Mutating a nanobody against a UPF0225 protein

The target is UPF0225 protein F9K25_04390 from Pseudomonadota, or possibly one domain of it: MNAGSACPCDLGKAYAACCGPYLDHAQRPATAEALMRSRYSGYVLARKDYLLRTWHESTRPGALDLNDAGTVRWLGLKILRTEAGGPDDARGVVEFVARYKVGGKAHRLHETSRFVREGGQWFYLDGA

The starting design is a nanobody: EVQLVESGGGLVQAGGSLRLSCVASGIGYRLSLVAWYRQPPGNERDWVATISDEETSYADSVKGRFTVSRDNAKNTLYLQMNSLEPEDTATYYCWDFIALIWGQGTLVTVSS

Backbone model:
């Protein structure tokens, strides 16, 4: 990934100034939205390691499957709303639309995701 | 831990029908963006069908014959396979694009 490339999360910043520190340099997102955007970038960039370590242990998939089908081709992200999830909150909610392509056709994924902060670190919990 | 378990495979004659199920389990787990894939003997896994809350899509080779559906209350993904042909012989797998996990597979054999 080029440091000057646009960040996949569509915040209008270069990757190195947006999600790169989280994915590549072990910096921690300060908010649920920042975590959600970085996890989206993780899906775009096939960063299973990042996705697993930011997944709350109570809901995390067990073993990684070595026989990936690959990812869908992610086409963009739009955050619709957030509820709590600030630097001092214990919980956060992020509602978003992600666009993706499979089978030659574009589709929309509309999700409301829950996040928890434990030990000063945000984790993805589940989709509501 | 999150797991996907397929069932419903078996031996069927050409022209026949079969319904596959994929049951997802795990605390807090819900189906989001999921798909069926199949692996014919000696070949790579091929995409069959994808389903999300509001949309479905199908590979050209199965369109009109297969129907993907799901029951969110049961965390179960289904594949209804009609007008089966020998070329549909494969191990069928469910896949979750968000959880990044495969099921163990269920074998479908279509005889002439």
């Amino acid at each position: 990934m080029n440091a000057g490339s646009a960040c996949p999360c569509d915040l209008g910043k270069a990757y190195a100034a947006c999600c790169g520190p989280y994915l590549d340099h072990a910096q921690r997102p300060a908010t649920a939205e920042a975590l959600m955007r970085s996890r989206y970038s993780g899906y775009v960039l096939a960063r299973k390691d990042y996705l697993l370590r930011t997944w709350h242990e109570s809901t995390r998939p067990g073993a990684l499957d070595l026989n990936d089908a690959g990812t869908v081709r992610w086409l963009g992200l739009k955050i619709l709303r957030t509820e709590a999830g600030g630097p001092d909150d214990a919980r956060g909610v992020v509602e978003f639309v992600a666009r993706y392509k499979v089978g030659g056709k574009a589709h929309r994924l509309h999700e409301t995701s829950r996040f928890v902060r434990e030990g000063g670190q945000w984790f993805y919990l589940d989709g509501a | 831990e999150v797991q996907l378990v397929e069932s419903g495979g078996g031996l069927v004659q050409a022209g026949g029908s079969l319904r596959l199920s994929c049951v997802a389990s795990g605390i807090g787990y819900r189906l989001s963006l999921v798909a069926w894939y199949r692996q014919p003997p000696g070949n790579e896994r091929d995409w069959v069908a994808t389903i999300s809350d509001e949309e479905t899509s199908y590979a050209d080779s199965v369109k009109g014959r297969f129907t993907v559906s799901r029951d969110n209350a049961k965390n179960t993904l289904y594949l209804q396979m009609n007008s089966l042909e020998p070329e549909d012989t494969a191990t069928y797998y469910c896949w979750d694009f968000i959880a990044l996990i495969w099921g163990q597979g269920t074998l479908v054999t279509v005889s002439s």

The site spans the target's strand residues W74, Y100, V102 and H107 to E111, the helical Y43, and a mostly looped stretch from W55 to V72. The nanobody meets it with all three CDRs and several framework residues. Numbering is sequential along each chain rather than by an antibody scheme.

Every structure and every effect on binding described here comes from computation, with no experiment behind it. Each candidate carries one mutation and is ranked against the parent, the best design up to that point.

The first candidate is L100->W in the nanobody's CDR3, where the leucine rests against the target's Y43. It ranks far lower than the parent. No reliable binding pose emerges, so there are no new contacts to read. The indole may simply be too large for the space beside Y43.

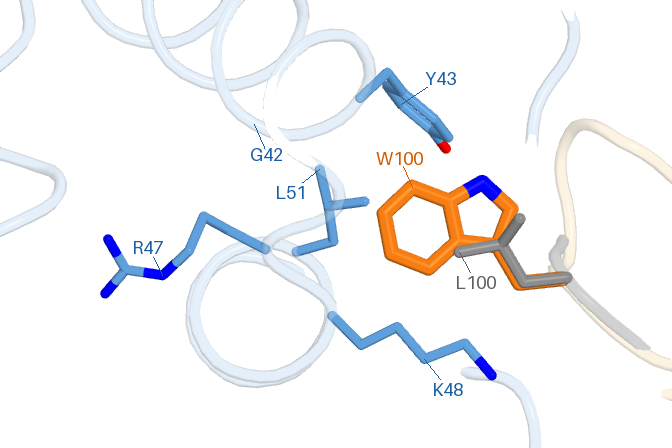
L100->W laid onto the parent's pose near Y43, K48 and L51, with the old side chain gray, the new one orange and target residues blue. Throughout, dashed lines are the polar contacts of just the one model drawn; only those that persist from model to model count as bonds in the text.

In CDR1, S32->Y replaces a serine that hydrogen bonds to the target's E111. The ranking drops steeply, and the model cannot place the nanobody with confidence. Tyrosine keeps a hydroxyl but holds it much farther from the backbone, probably too far out to serve the same partner.

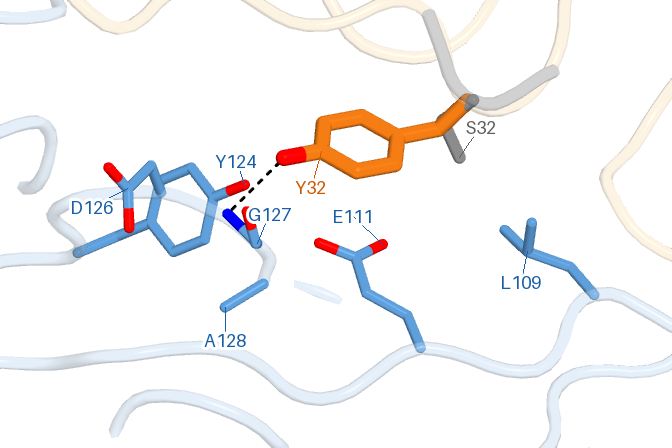
S32->Y with target residues L109, E111 and Y124.

S57->V changes a CDR2 serine that only grazes the target's V102 and H107. This candidate ranks lower. The valine does pack against H107, but the added contact brings no reward, perhaps because a branched side chain crowds this edge of the interface.

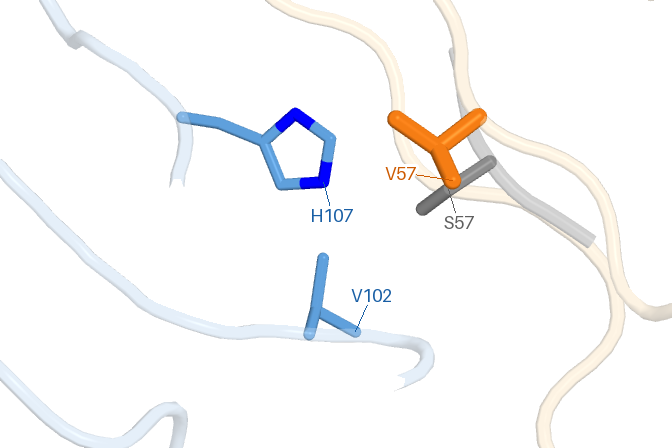
S57->V beside the target's V102 and H107.

L100->G removes the side chain that lies on the target's Y43. The result ranks below the parent. The glycine makes a backbone hydrogen bond with the target's D65, and contacts shift elsewhere: the nanobody's E55 trades its hydrogen bond to H107 for a salt bridge with K105, and its S32 lets go of E111. The leucine seems to help seat the whole binder.

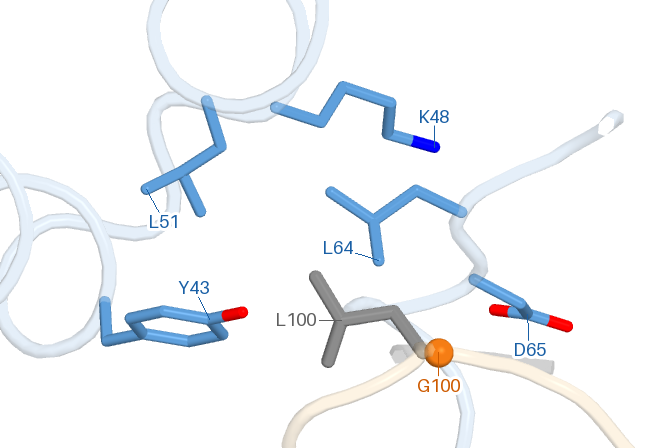
L100->G with the target's Y43, L51, L64 and D65.

Next is L33->K, at a CDR1 leucine that packs against the target's Y100. It ranks much lower, with no dependable pose. A likely reason is that this patch is aromatic and greasy, and a lysine buried there would shed water without finding a countercharge.

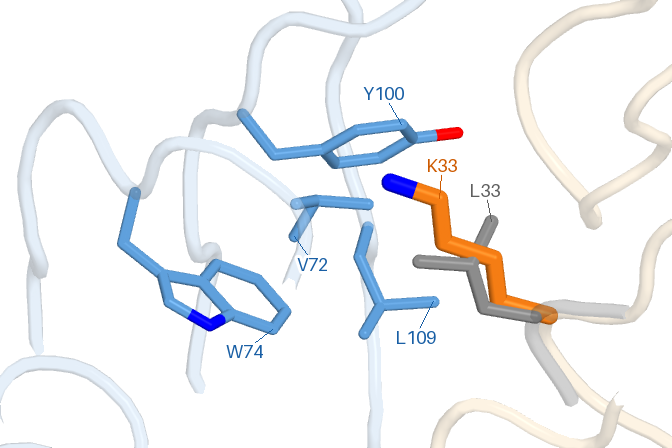
L33->K laid onto the parent's pose among target residues V72, W74, Y100 and L109.

I98->W enlarges a CDR3 residue whose side chain touches the target's W74 and whose backbone hydrogen bonds to Y43. The candidate falls far down the ranking. Its pose is too uncertain to interpret, though a rigid double ring could well be hard to fit where isoleucine sits.

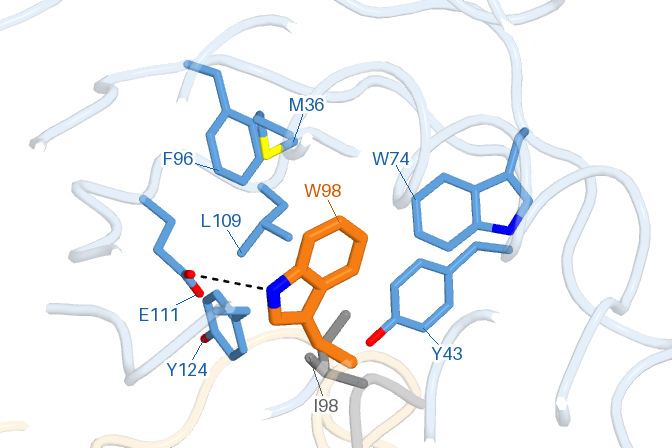
I98->W among the target's M36, Y43, W74, F96 and L109.

R30->G strips a CDR1 arginine that lies against the target's G127 and hydrogen bonds to its backbone. This too ranks far lower. Glycine hardly reaches G127, and the nanobody also loses the packing of its V2 on P61 and its F97 on T71. The arginine probably pins CDR1 near the end of the target chain, and glycine may loosen the loop as well.

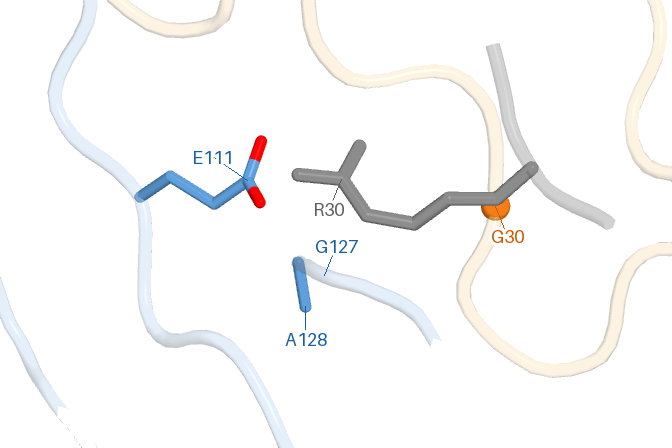
R30->G near the target's E111, G127 and A128.

In CDR2, E55->L replaces a glutamate that both leans on the target's H107 and hydrogen bonds to it. A lower rank follows. Leucine keeps the packing but cannot make the hydrogen bond, which suggests that the polar end of the glutamate matters.

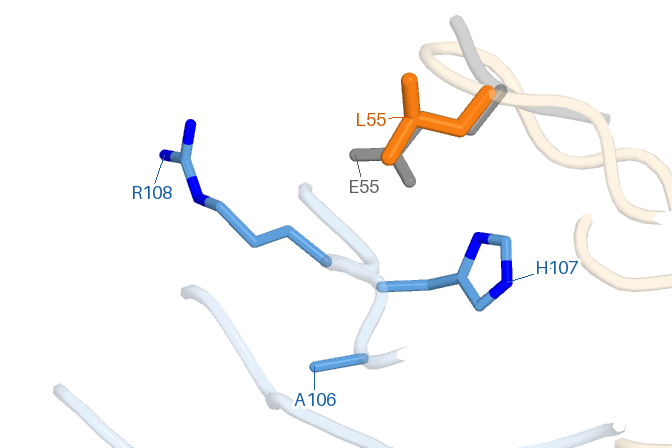
E55->L beside the target's A106, H107 and R108.

A99->R lengthens a CDR3 alanine that just brushes the target's W55 and P61. It ranks higher and becomes the parent. The arginine packs against W55, reaching a surface that alanine was too short to use. Arginine's flat, charged tip often pairs well with aromatic rings, which may contribute here.

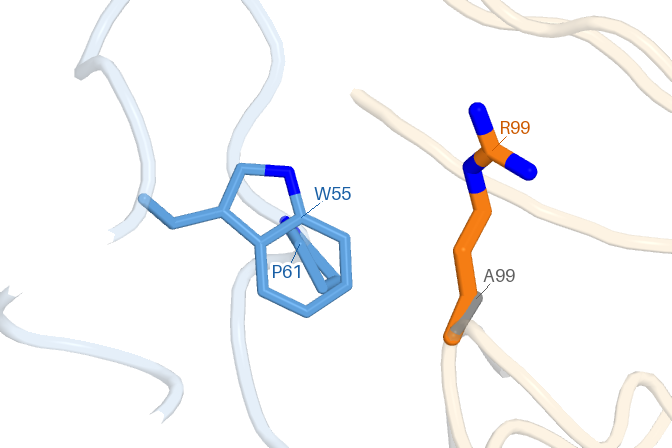
A99->R with the target's W55 and P61.

I98->W is now tried on the parent carrying R99, where the isoleucine's steady contact is its backbone hydrogen bond to the target's Y43. The candidate ranks lower. Tryptophan keeps that bond, packs against M36, Y43, W74, F96 and L109, and hydrogen bonds to E111. Meanwhile the nanobody's S32 loses E111 and its V2 leaves P61, so filling the pocket appears to disturb the fit around it.

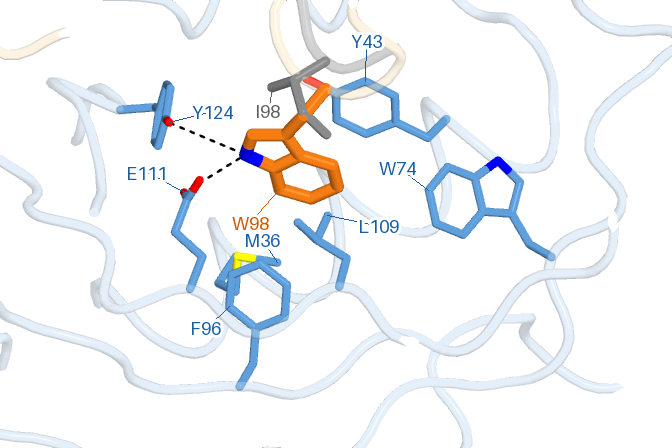
I98->W with target residues M36, Y43, W74, F96, L109 and E111.

G28->E adds a side chain to a CDR1 glycine in faint contact with the target's T59 and D126. It comes out below the parent. The glutamate finds no lasting partner. Its charge may be unwelcome near D126, or the loop may need glycine's flexibility; the contacts do not settle which.

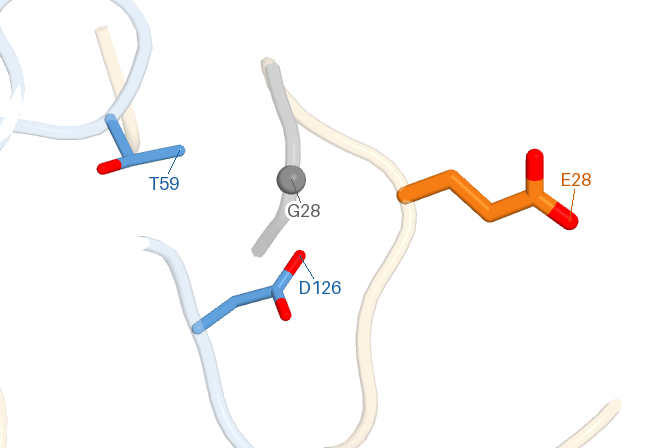
G28->E near the target's T59 and D126.

S57->R puts a long, charged residue in place of the CDR2 serine that skims the target's V102 and H107. The rank is far lower, and no convincing pose is found. Together with the valine result, this points to little room for bulk here.

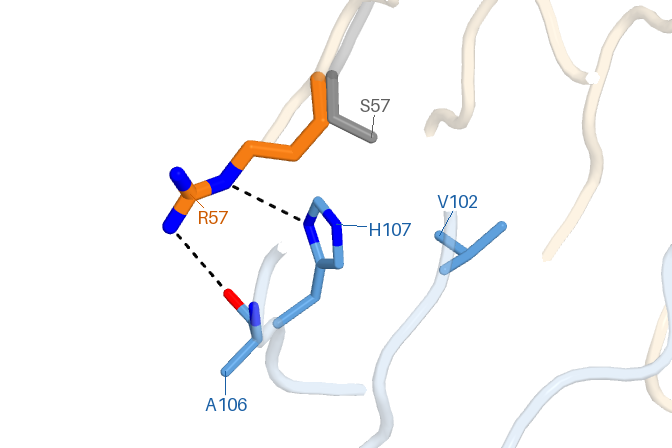
S57->R with the target's V102, A106 and H107.

F97->Y adds a hydroxyl to a CDR3 ring that, in this parent, packs against the target's V72. The candidate ranks higher and is carried forward alongside R99. Tyrosine lies across G70, T71 and V72, although the nanobody's Y37 gives up a hydrogen bond to the G70 backbone. The hydroxyl makes no evident bond of its own, so broader coverage of the loop is the likelier explanation.

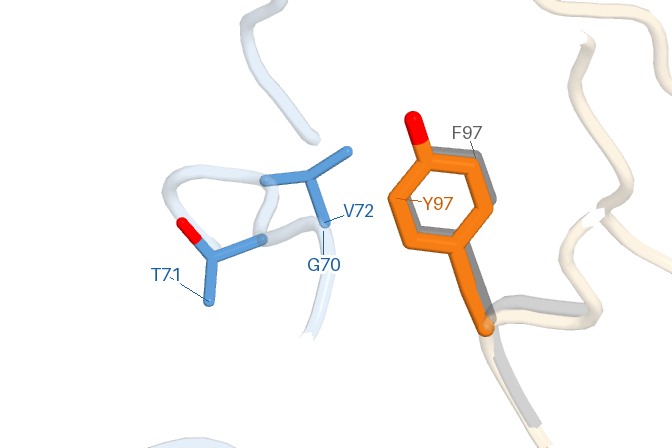
F97->Y against the target's G70, T71 and V72.

With Y97 next door, I98->W replaces an isoleucine that touches the target's W74 and bonds through its backbone to Y43. This ranks far below the parent. The indole fills the same pocket and bonds to E111, while the nanobody's S32 loses E111 and its E54 loses a hydrogen bond to H110. CDR2 picks up other contacts, suggesting that the binder shifts to make room.

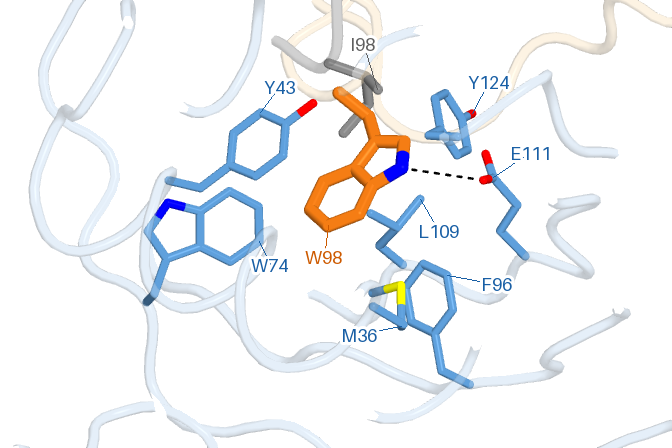
I98->W surrounded by the target's Y43, W74, F96, L109 and E111.

S57->A trims the CDR2 serine, which in this parent packs against the target's H107. It ranks higher, and the parent now carries A57, Y97 and R99. Alanine only brushes V102 and H107, so new contacts do not explain the gain. Since valine and arginine both fared worse than serine, a smaller side chain may let the neighboring residues settle.

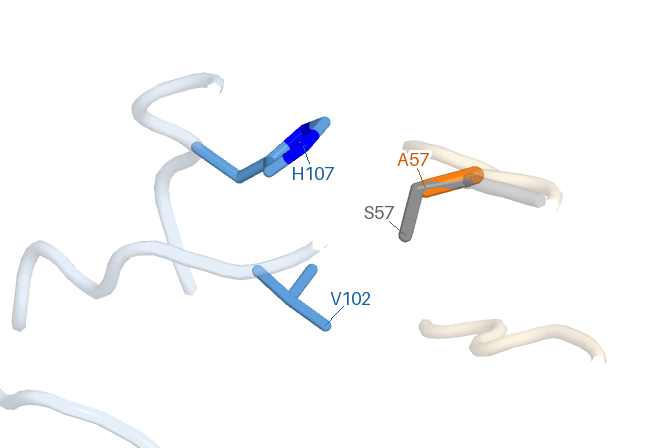
S57->A beside the target's V102 and H107.

On this parent, I98->W again swaps out the isoleucine that packs on the target's W74 and bonds to Y43. The ranking falls sharply. Tryptophan makes the same extensive contacts, but now the nanobody's R99 comes off P61 and its L100 loses a backbone hydrogen bond with D65. The particular losses vary between parents, yet each set is consistent with a ring too bulky to fit without displacing something.

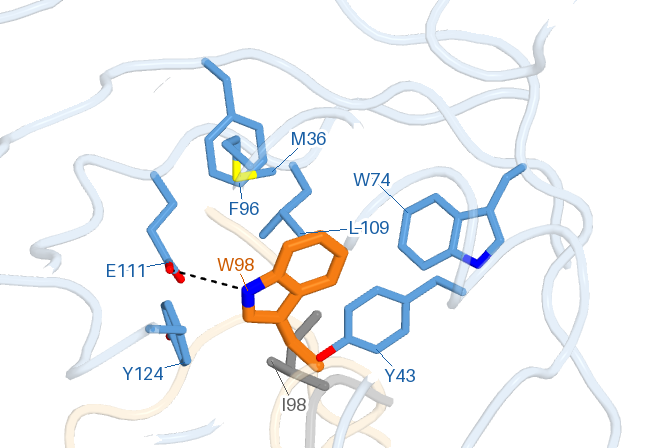
I98->W in the pocket of target residues M36, Y43, W74, F96 and L109.

E55->D shortens the CDR2 glutamate that packs against and hydrogen bonds to the target's H107. It ranks about level with the parent, which stays in place. Aspartate preserves both interactions, and the nanobody's W102 gains a hydrogen bond to D65. Set beside the leucine result, this suggests that the carboxylate matters more than the chain length.

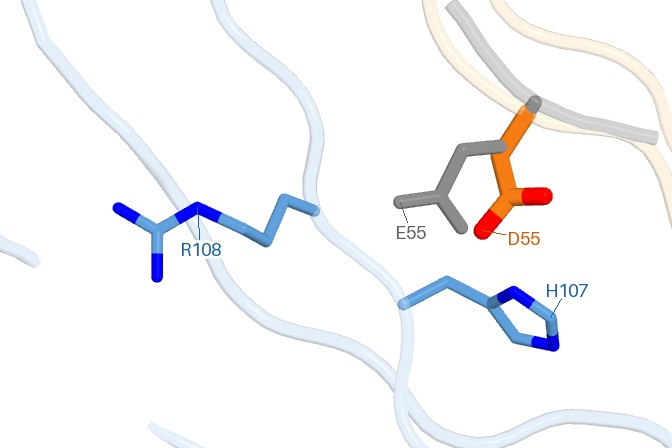
E55->D with the target's H107 and R108.

L100->G is tried where the leucine now packs against the target's Y43 and L64 and shares a backbone hydrogen bond with D65. The candidate ranks far lower. Glycine retains the backbone bond and loses the packing, so the hydrophobic side chain, and perhaps the firmer backbone that comes with it, seems to be what counts.

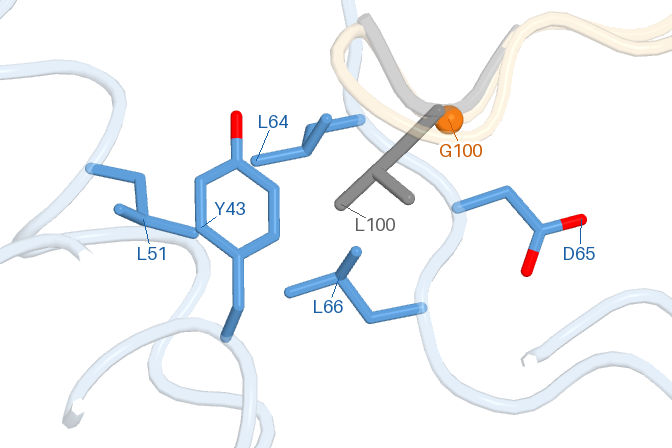
L100->G among the target's Y43, L51, L64, D65 and L66.

The best design overall is S57->A/F97->Y/A99->R, which ranks far higher than the start and has a confidently predicted interface: EVQLVESGGGLVQAGGSLRLSCVASGIGYRLSLVAWYRQPPGNERDWVATISDEETAYADSVKGRFTVSRDNAKNTLYLQMNSLEPEDTATYYCWDYIRLIWGQGTLVTVSS

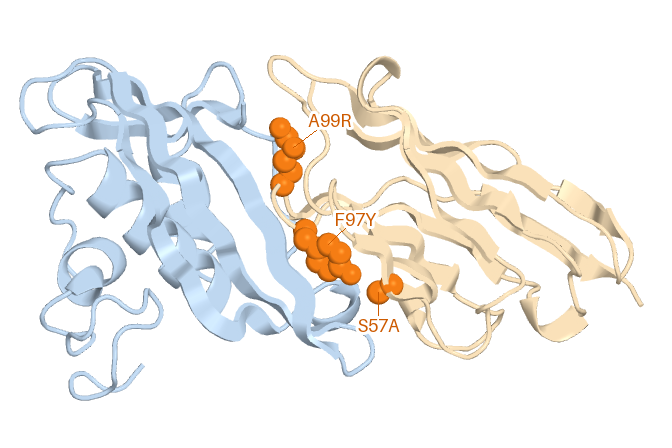
The final complex, with the target pale blue, the nanobody pale orange and the side chains that differ from the start as orange spheres.

The predictions favor a binder built around CDR3. They call for a tyrosine at 97 lying over the target's G70 to V72, an isoleucine at 98 against W74, an arginine at 99 reaching W55 and P61, and a leucine at 100 on Y43 and L64. Backbone hydrogen bonds from this loop to the target's Y43 and D65 complete the core. The nanobody's Y37, W47, W95 and W102 add aromatic packing around it, though none was mutated.

In CDR1, the predictions favor keeping G28 and R30, a small hydrogen-bonding residue at 32 for the target's E111, and a hydrophobic one at 33 for its Y100 and L109. In CDR2 they favor a carboxylate at 55 for the target's H107 and an alanine at 57, while the untested E54 forms a modelled salt bridge with R108.

The changes that rank poorly are extra bulk at nanobody positions 32, 57, 98 and 100, a charge at 28 or 33, leucine at 55, and glycine at 30 or 100. Tryptophan at 98 is the clearest caution, since it can touch much more of the target than isoleucine and still ranks lower on every parent tried.